# Editing a helical minibinder against a PadR family regulator

The starting design was a helical minibinder of 73 residues, modelled against a PadR family transcriptional regulator from Coprobacillaceae. The target sequence may represent just one domain of that protein.

Target: MANKNNLFKLEMLLLGVLRKQDCYGYEITKLIKKYSNNLIIIKDGTMYPILYKLLDDGFISSYDKVVSRKVRVYYHIESSGIEKFNSMVNDYENMVKGINNIIR

Starting binder: GSSLYEEAKKYYEEAENSAEFVKLLLEKSPEAKEKVKEIAKELGIDDENEFKDYAYHSFYKLRKAIKKALKSQ

Here is the predicted structure of the unmutated complex.
Amino acid sequence: MANKNNLFKLEMLLLGVLRKQDCYGYEITKLIKKYSNNLIIIKDGTMYPILYKLLDDGFISSYDKVVSRKVRVYYHIESSGIEKFNSMVNDYENMVKGINNIIR
Amino acid sequence: GSSLYEEAKKYYEEAENSAEFVKLLLEKSPEAKEKVKEIAKELGIDDENEFKDYAYHSFYKLRKAIKKALKSQ
Repeated sequence: MANKNNLFKLEMLLLGVLRKQDCYGYEITKLIKKYSNNLIIIKDGTMYPILYKLLDDGFISSYDKVVSRKVRVYYHIESSGIEKFNSMVNDYENMVKGINNIIR
Repeated sequence: GSSLYEEAKKYYEEAENSAEFVKLLLEKSPEAKEKVKEIAKELGIDDENEFKDYAYHSFYKLRKAIKKALKSQ
């Protein structure tokens, strides 16, 4: 379930990870936790609905890959997803700027 | 069996989106879960997180297939 009224949308974080590298599902949440220094923890029940929406909207795609004799589902950000990501980052940065004008 | 498709079609009609569809299958279809477990085992998927990834994606793909089949009618 996306956080529509928060400072940022979780879609931005998922796309941000995928912009750097193709990932399998649980790897995405692991990297978000790692990169945020354990501040952002996303549960499966929250992440997968967001992934389905990104897939349905064409912002990402998926494929099967064999890794160490195991099949994993990998996700890949598409060009439209990069455009969406850049828009979300811009919105986030503008919000942070506005908040800073208040609390500085 | 063949009743799995009819059950999935029922949930497709009930669900408003892919997230709800996958949730319904995971919660209410032991047959779908067992089928995915069987296939996952054959593909070497033995980790709980990897299984969840595969199961969620399999049900997402199933919904897309149902939508395509109904659109072609």

The binder met the target mainly through helices 2 and 4. On helix 2, Ser18, Ala19 and Val22 lay against a target helix carrying Pro49, Tyr52 and Asp56. Helix 4 covered more ground. Its Asn49 and Asp53 sat by the target's Tyr26, its Tyr56 and Tyr60 met the patch formed by the target's Tyr48, Tyr52 and Leu55, and its Glu50 and His57 reached the target's strands.

Every structure and binding outcome here was computed, and none was measured. Each variant was made from the best design up to that point, called the baseline, and compared with it.

## Ser72Ala

Ser72Ala was predicted to be harmless. This position near the end of binder helix 4 had no consistent target contact as either serine or alanine, so removing the hydroxyl took nothing from the interface. With no gain, the starting design remained the baseline.

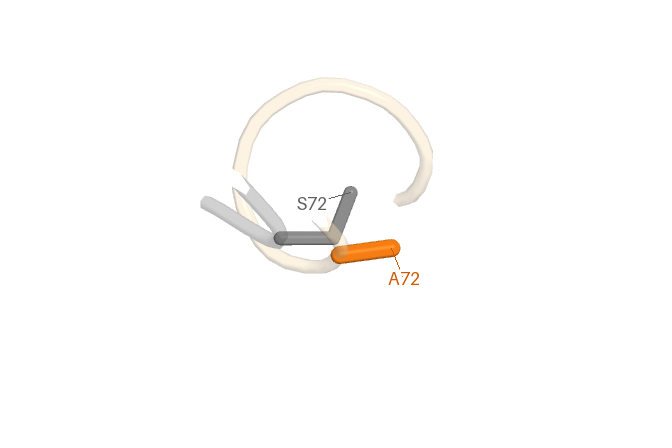
Ser72Ala, with no target residue near enough to draw; close-ups show the old side chain in gray, the new one in orange and target residues in blue. Throughout, dashed lines are the polar contacts of just the one model drawn; the text follows the consensus of the predictions, so the two can differ.

## Asn49Met

Predicted affinity fell with Asn49Met. The asparagine on binder helix 4 had rested against the target's Tyr26, whereas the methionine variant could not be placed reliably. Methionine is longer and lacks the amide's hydrogen-bonding groups, so either size or polarity could have been responsible. The baseline kept asparagine.

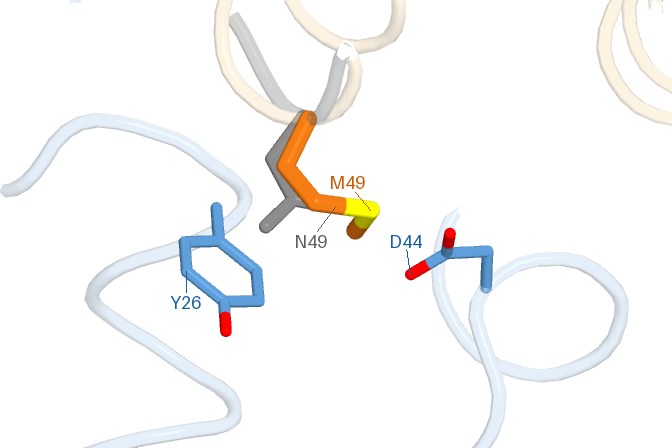
Asn49Met beside the target's Tyr26 and Asp44.

## Arg63Phe

Arg63Phe left predicted binding about where it was. The arginine, on binder helix 4, had no stable target partner in the starting design. The phenylalanine variant's pose was uncertain, so little could be said about where the ring went. The edit was not adopted.

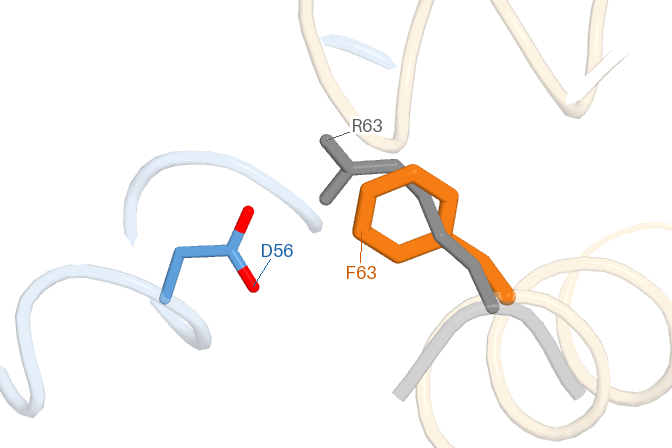
Arg63Phe near the target's Asp56.

## His57Gln

His57Gln was also predicted to be harmless. On binder helix 4, histidine had hydrogen-bonded to the target's Ser62 and leaned on its Val73. Glutamine preserved both interactions and also touched the target's Tyr75. An amide of similar reach could apparently stand in for the imidazole, but the added contact brought no advantage, and histidine stayed.

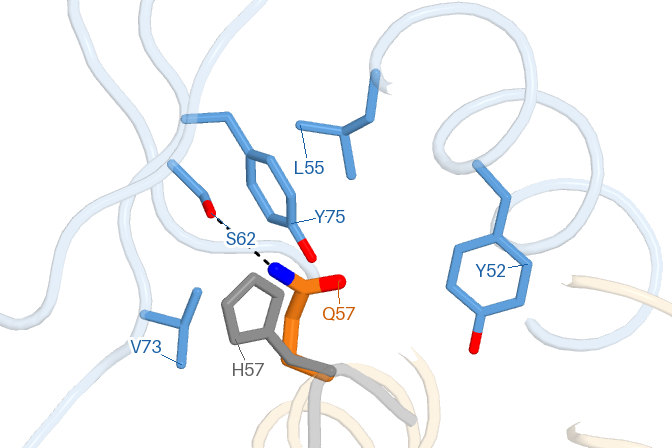
His57Gln among the target's Tyr52, Leu55, Ser62, Val73 and Tyr75.

## Glu50Gln

With Glu50Gln, predicted affinity held steady. The glutamate on binder helix 4 had formed salt bridges with the target's Lys70 and Arg72. Glutamine lay against those same residues and hydrogen-bonded to the backbone of the target's Val71. Exposed salt bridges often contribute little because water competes for the charges, which may be why a neutral side chain of equal length sufficed. The baseline did not change.

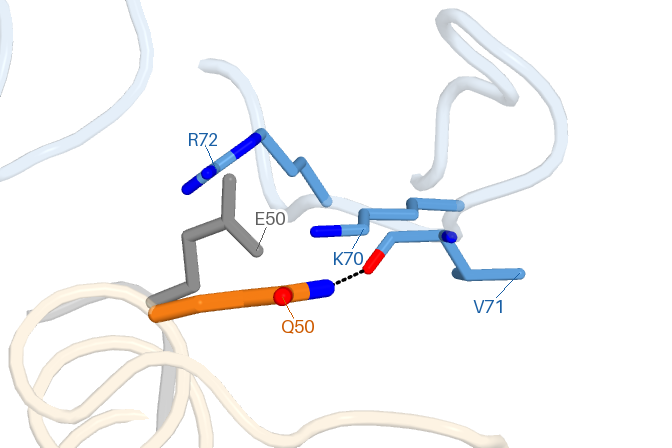
Glu50Gln with the target's Lys70, Val71 and Arg72.

## Ala19Gly/Leu62Ile

Predicted binding was stronger with Ala19Gly/Leu62Ile. Alanine on binder helix 2 had sat against the target's Pro49, while glycine only grazed that proline and the target's Tyr52 and Lys53. Position 62, on helix 4, made no regular target contact before or after.

Elsewhere, the backbone of binder Ser18 gained a hydrogen bond to the target's Asp56, and binder Lys52 and Tyr56 settled against the target's Asp44. Binder Leu43, Asp46 and Asp53 lost their respective links to the target's Val71, Lys70 and Gly25 backbone. Removing a methyl group may have let helix 2 seat differently, but neither edit was tested alone. Both entered the new baseline.

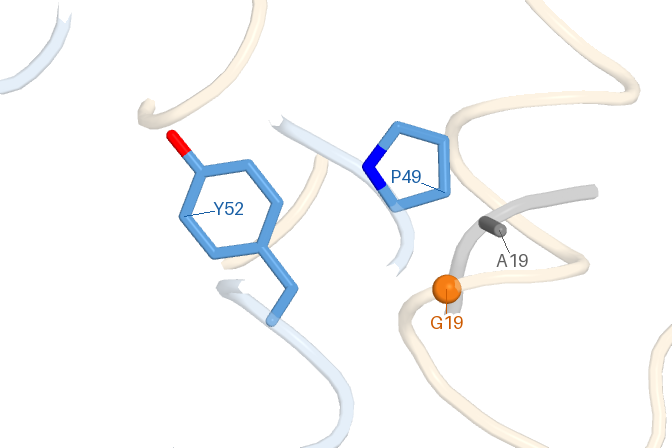
Ala19Gly facing the target's Pro49 and Tyr52.

## Asp53Asn

Asp53Asn was predicted to be harmful. The aspartate on binder helix 4 had nestled against the target's Gly25 and Tyr26, hydrogen-bonding to the Tyr26 backbone and to the target's Tyr48. Asparagine yielded no dependable pose.

The two side chains are nearly the same size, which pointed to chemistry as the cause. A carboxylate accepts hydrogen bonds through both oxygens and suits the exposed backbone NH groups at the start of a helix. An amide loses the charge and replaces one acceptor with a donor. Aspartate was retained.

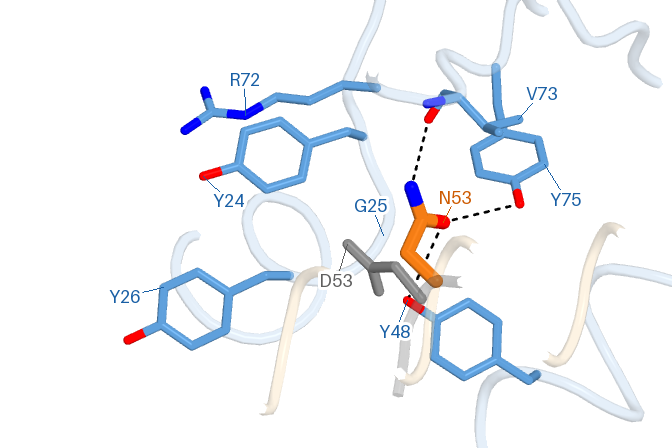
Asp53Asn surrounded by the target's Tyr24, Gly25, Tyr26, Tyr48, Arg72, Val73 and Tyr75.

## Glu50Asp/Tyr56Phe

Combining Glu50Asp and Tyr56Phe, both on binder helix 4, weakened predicted binding. The shorter acid kept the salt bridges to the target's Lys70 and Arg72 but no longer packed against the lysine. Phenylalanine stayed against the target's Tyr48 and Tyr52, gained a backbone hydrogen bond to the latter, and lost touch with the target's Asp44.

Other contacts shifted too: binder His57 exchanged a backbone hydrogen bond to the target's Tyr52 for a hydrogen bond to its Ser62. This variant alone could not show which edit was costly, and neither was carried forward.

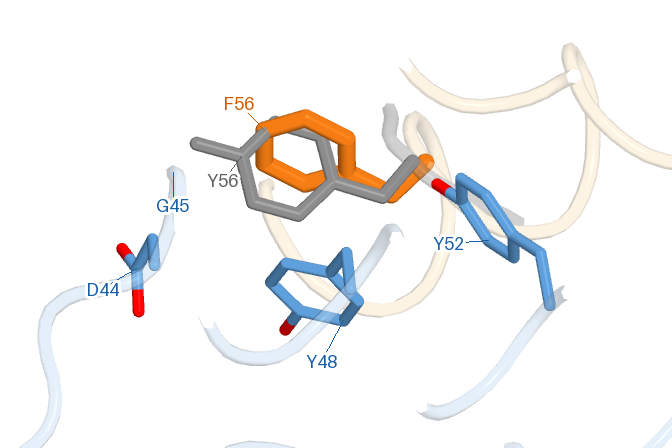
Tyr56Phe with the target's Asp44, Gly45, Tyr48 and Tyr52.

## Glu13Lys/Tyr54Phe

Glu13Lys/Tyr54Phe was predicted to be helpful. Neither position 13 on binder helix 1 nor position 54 on helix 4 engaged the target consistently, with the old side chains or the new. The charge reversal or the lost hydroxyl might have acted through the binder's own fold, but the contacts offered no explanation. The pair joined the baseline together.

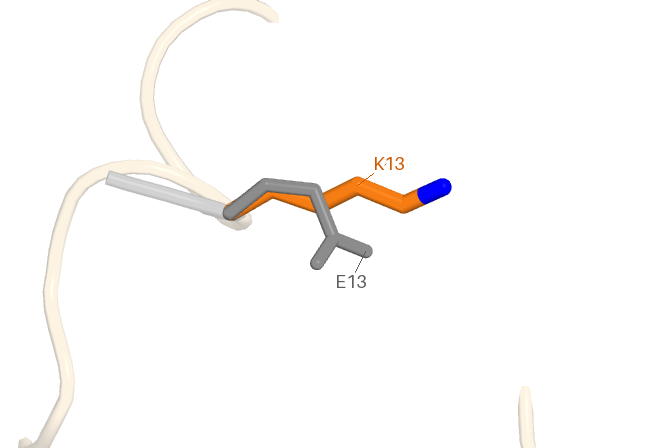
Glu13Lys, with no target residue within drawing range.

## Arg63Gly

Predicted affinity was essentially unchanged by Arg63Gly. In this baseline, the arginine on binder helix 4 formed a salt bridge with the target's Asp56. Glycine gave that up, while binder Tyr60 gained a hydrogen bond to the same aspartate and the backbone of binder Tyr56 gained one to the target's Tyr52. Together with the phenylalanine result, this suggested that the arginine was dispensable. Removing it offered no benefit, however, so it stayed.

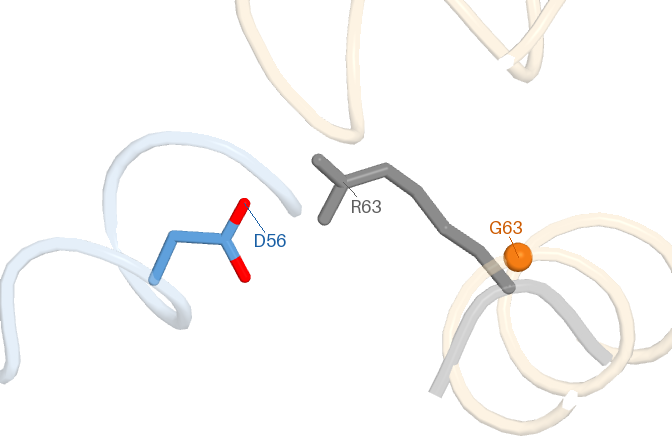
Arg63Gly and the target's Asp56.

## Glu7Asp

Glu7Asp made no real difference to predicted binding. It shortened an acid on binder helix 1 that had no lasting contact with the target in either form. Binder Glu50 stopped packing against the target's Lys70, with no evident cost. The baseline stood.

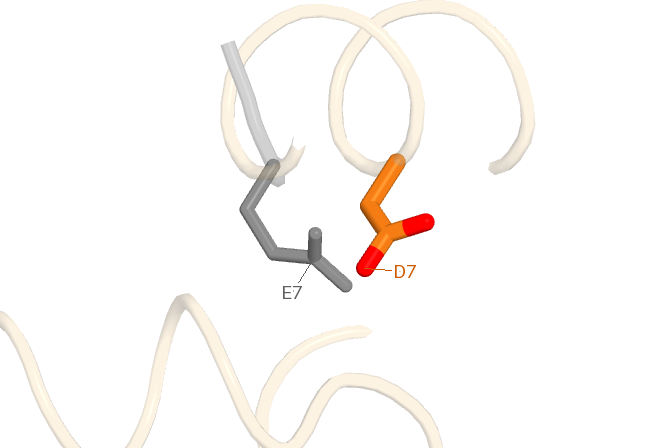
Glu7Asp, too far from the target for any of its residues to be drawn.

## Tyr56Leu

Predicted affinity fell sharply with Tyr56Leu. Leucine on binder helix 4 still touched the target's Tyr48 and Tyr52, as tyrosine had, but a branched side chain cannot present the broad, flat face of a ring. The change also reached binder Asp53, which lost its packing on the target's Gly25 and its hydrogen bond to the Tyr26 backbone.

New hydrogen bonds from binder Asp53 and His57, to the target's Tyr75 and Ser62 respectively, did not compensate. The ring may have helped position the helix as well as cover the target's tyrosines. Leucine was discarded.

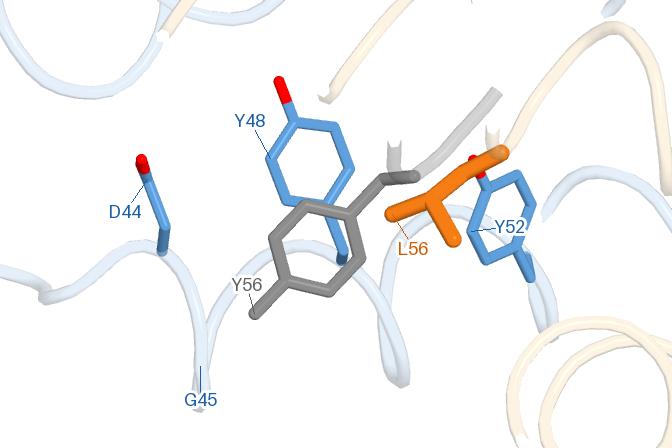
Tyr56Leu against the target's Asp44, Gly45, Tyr48 and Tyr52.

## Tyr56Phe

On its own, Tyr56Phe was predicted to be harmless. Phenylalanine lay against the target's Tyr48 and Tyr52 just as tyrosine did, suggesting that the ring mattered more than the hydroxyl. This also made Glu50Asp the likelier cause of the earlier pair's decline, although the baseline had changed in between. Tyrosine remained in place.

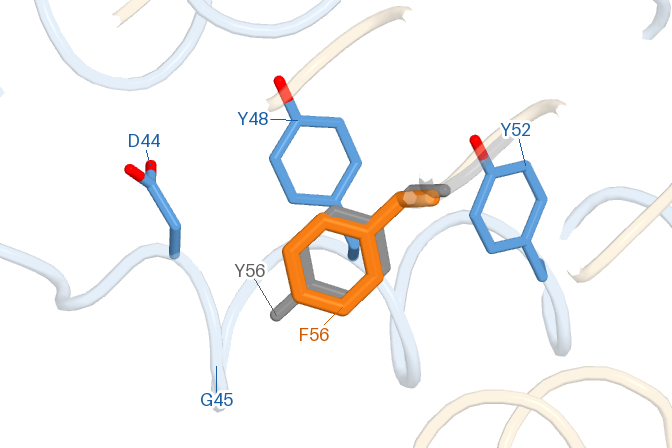
Tyr56Phe alongside the target's Asp44, Gly45, Tyr48 and Tyr52.

## Glu50Gln/Asp53Tyr

Glu50Gln/Asp53Tyr was predicted to be very harmful. Before these helix 4 edits, binder Glu50 had paired with the target's Lys70, and binder Asp53 had hydrogen-bonded to the target's Tyr48 and Tyr26 backbone. Afterwards, the model could not settle on a trustworthy pose.

Because Glu50Gln had been tolerated in the starting design, suspicion fell on Asp53Tyr. Like asparagine, tyrosine removed the carboxylate, and it also put a bulky ring where a short side chain had approached the target's backbone. Both edits were dropped.

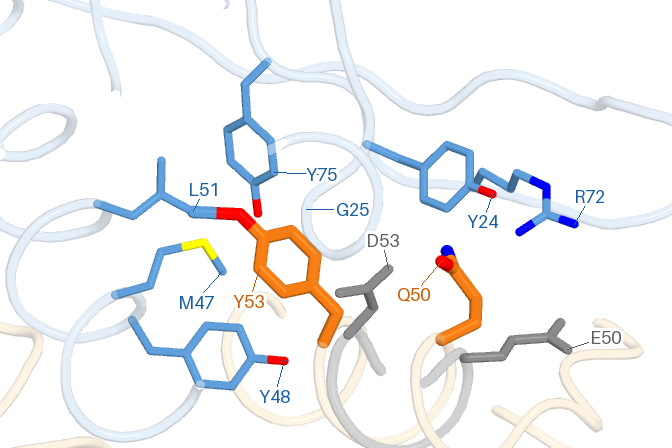
Asp53Tyr and Glu50Gln with the target's Tyr24, Gly25, Met47, Tyr48, Leu51, Arg72 and Tyr75.

## Leu25Val

Predicted affinity rose with Leu25Val. Neither side chain at this position on binder helix 2 made steady contact with the target, but binder His57 gained a hydrogen bond to the target's Tyr75. A smaller residue may have adjusted how the binder's helices fitted together, though that was only an inference. Valine became part of the baseline.

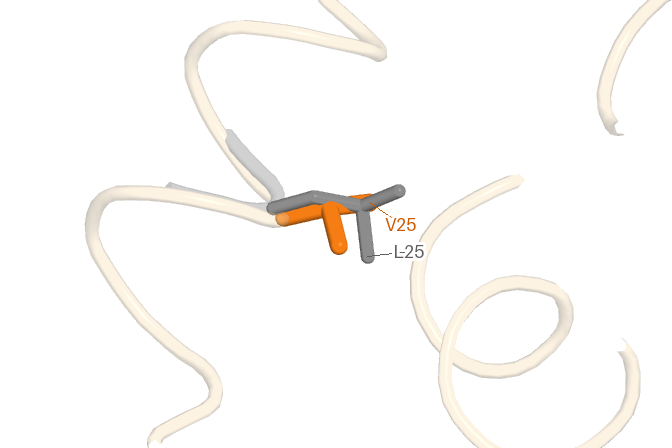
Leu25Val, with no target residue close enough to show.

## Ser18Asp

Predicted binding was much weaker with Ser18Asp. The serine on binder helix 2 had rested on the target's Tyr52 and hydrogen-bonded to its Asp56 through both side chain and backbone. Aspartate still touched the tyrosine, but lost those bonds and placed a negative charge beside the target's carboxylate.

Binder Asn17 also parted from the target's Lys53, and binder Val22 from its Pro49 and Tyr52. Repulsion probably displaced this stretch of the binder, and a new hydrogen bond between binder Tyr60 and the target's Asp56 did not rescue it. Serine was kept.

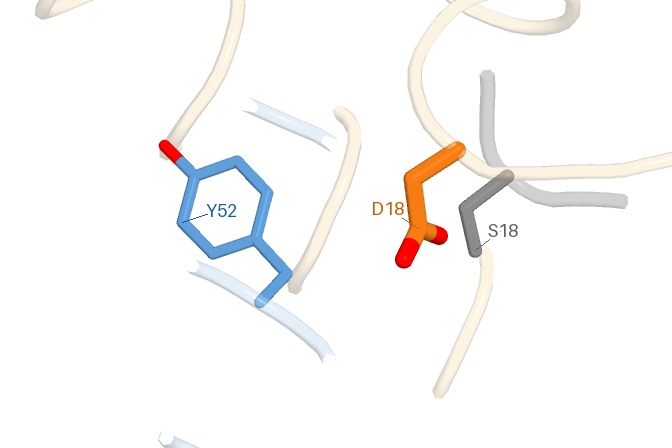
Ser18Asp by the target's Tyr52, with the old binder superimposed on the new pose.

## Lys23Gln/Tyr56His

Lys23Gln/Tyr56His brought a large drop in predicted affinity. Lysine on binder helix 2 had lain against the target's Pro49, a contact glutamine did not maintain. On helix 4, tyrosine had spanned the target's Asp44, Tyr48 and Tyr52. Histidine packed only on Tyr48, with a backbone hydrogen bond to Tyr52.

Binder Asn17, Ser18 and Val22 also lost contacts, while binder Asp53 and His57 gained hydrogen bonds. A smaller, more polar ring plausibly covered the target's tyrosines less well, but the Lys23 edit could have shared the blame. The baseline took neither.

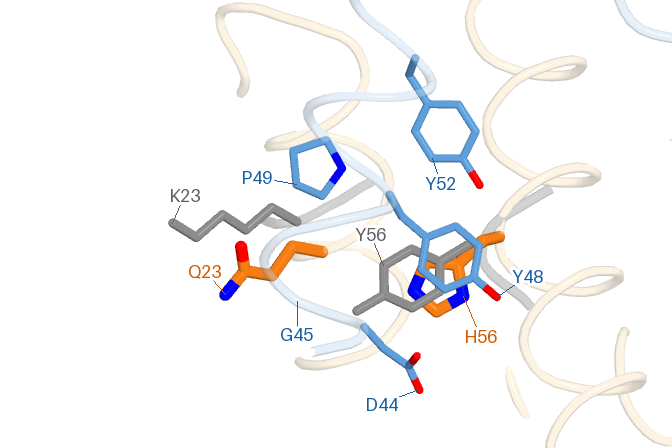
Tyr56His and Lys23Gln near the target's Asp44, Gly45, Tyr48, Pro49 and Tyr52.

## Leu26Phe

Leu26Phe was predicted to be helpful. This position on binder helix 2 had no persistent target contact with either residue. The backbone of binder Asp53 gained a hydrogen bond to the target's Tyr48, while binder Tyr56 left the target's Asp44 and binder His57 lost its bond to the target's Tyr75. These mixed changes did not explain the gain, though the larger ring may have improved packing within the binder. The variant became the baseline.

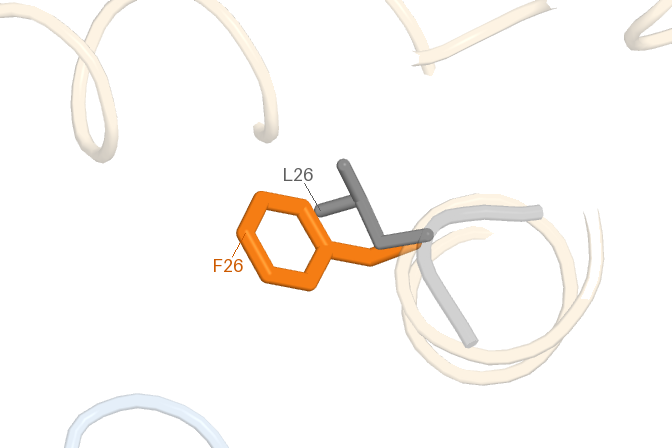
Leu26Phe, with no target residue lying near enough to appear.

## Tyr56Asn

Tyr56Asn lowered predicted affinity. Asparagine on binder helix 4 still reached the target's Tyr48 and Tyr52, and binder His57 regained its hydrogen bond to the target's Tyr75. As with leucine, touching the same neighbors was apparently no substitute for a broad aromatic surface. The baseline kept its tyrosine.

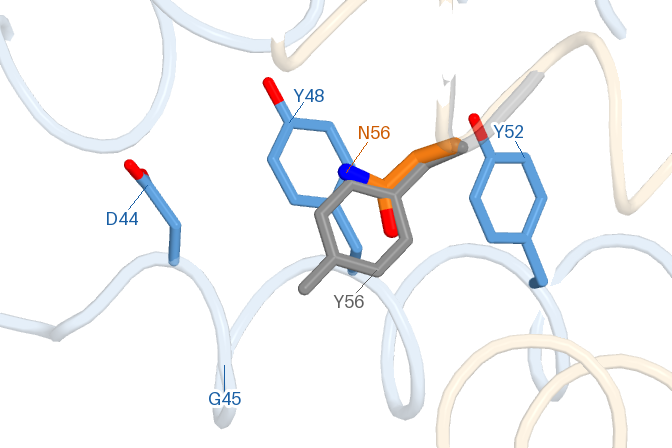
Tyr56Asn next to the target's Asp44, Gly45, Tyr48 and Tyr52.

## The final design and what this target wants

The best design overall carried Glu13Lys/Ala19Gly/Leu25Val/Leu26Phe/Tyr54Phe/Leu62Ile. Its predicted binding was far stronger than that of the start, and its interface was modelled with confidence.

Final binder: GSSLYEEAKKYYKEAENSGEFVKLVFEKSPEAKEKVKEIAKELGIDDENEFKDFAYHSFYKIRKAIKKALKSQ

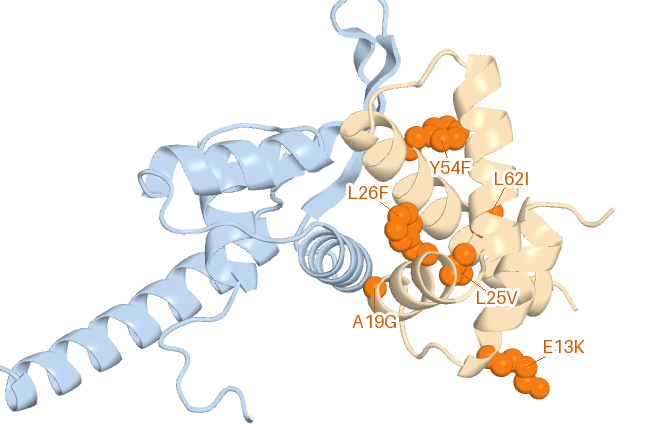
The final complex, with the target in pale blue, the binder in pale orange and side chains that differ from the start as orange spheres.

The predictions favored preserving the binder's central contacts. Position 53 suited aspartate, whose short carboxylate met the target's Tyr26 backbone and Tyr48. Position 56 suited tyrosine or phenylalanine against the target's Tyr48 and Tyr52. Position 18 suited serine, a small hydrogen-bond donor facing the target's Asp56, and position 49 favored asparagine over methionine beside the target's Tyr26. Binder Val22, Lys52 and Tyr60 added packing and charge pairing, but were never varied.

Other binder positions were more forgiving. Glutamine could replace His57 or Glu50, although shortening the latter was suspect, and Arg63 appeared optional. The retained edits lay at the margin of the interface or had no steady target contact, so the binder's internal packing looked worth exploring once its main contacts were set.

The predictions argued against an acid at binder position 18, loss of the carboxylate or added bulk at 53, and a smaller or non-aromatic side chain at 56.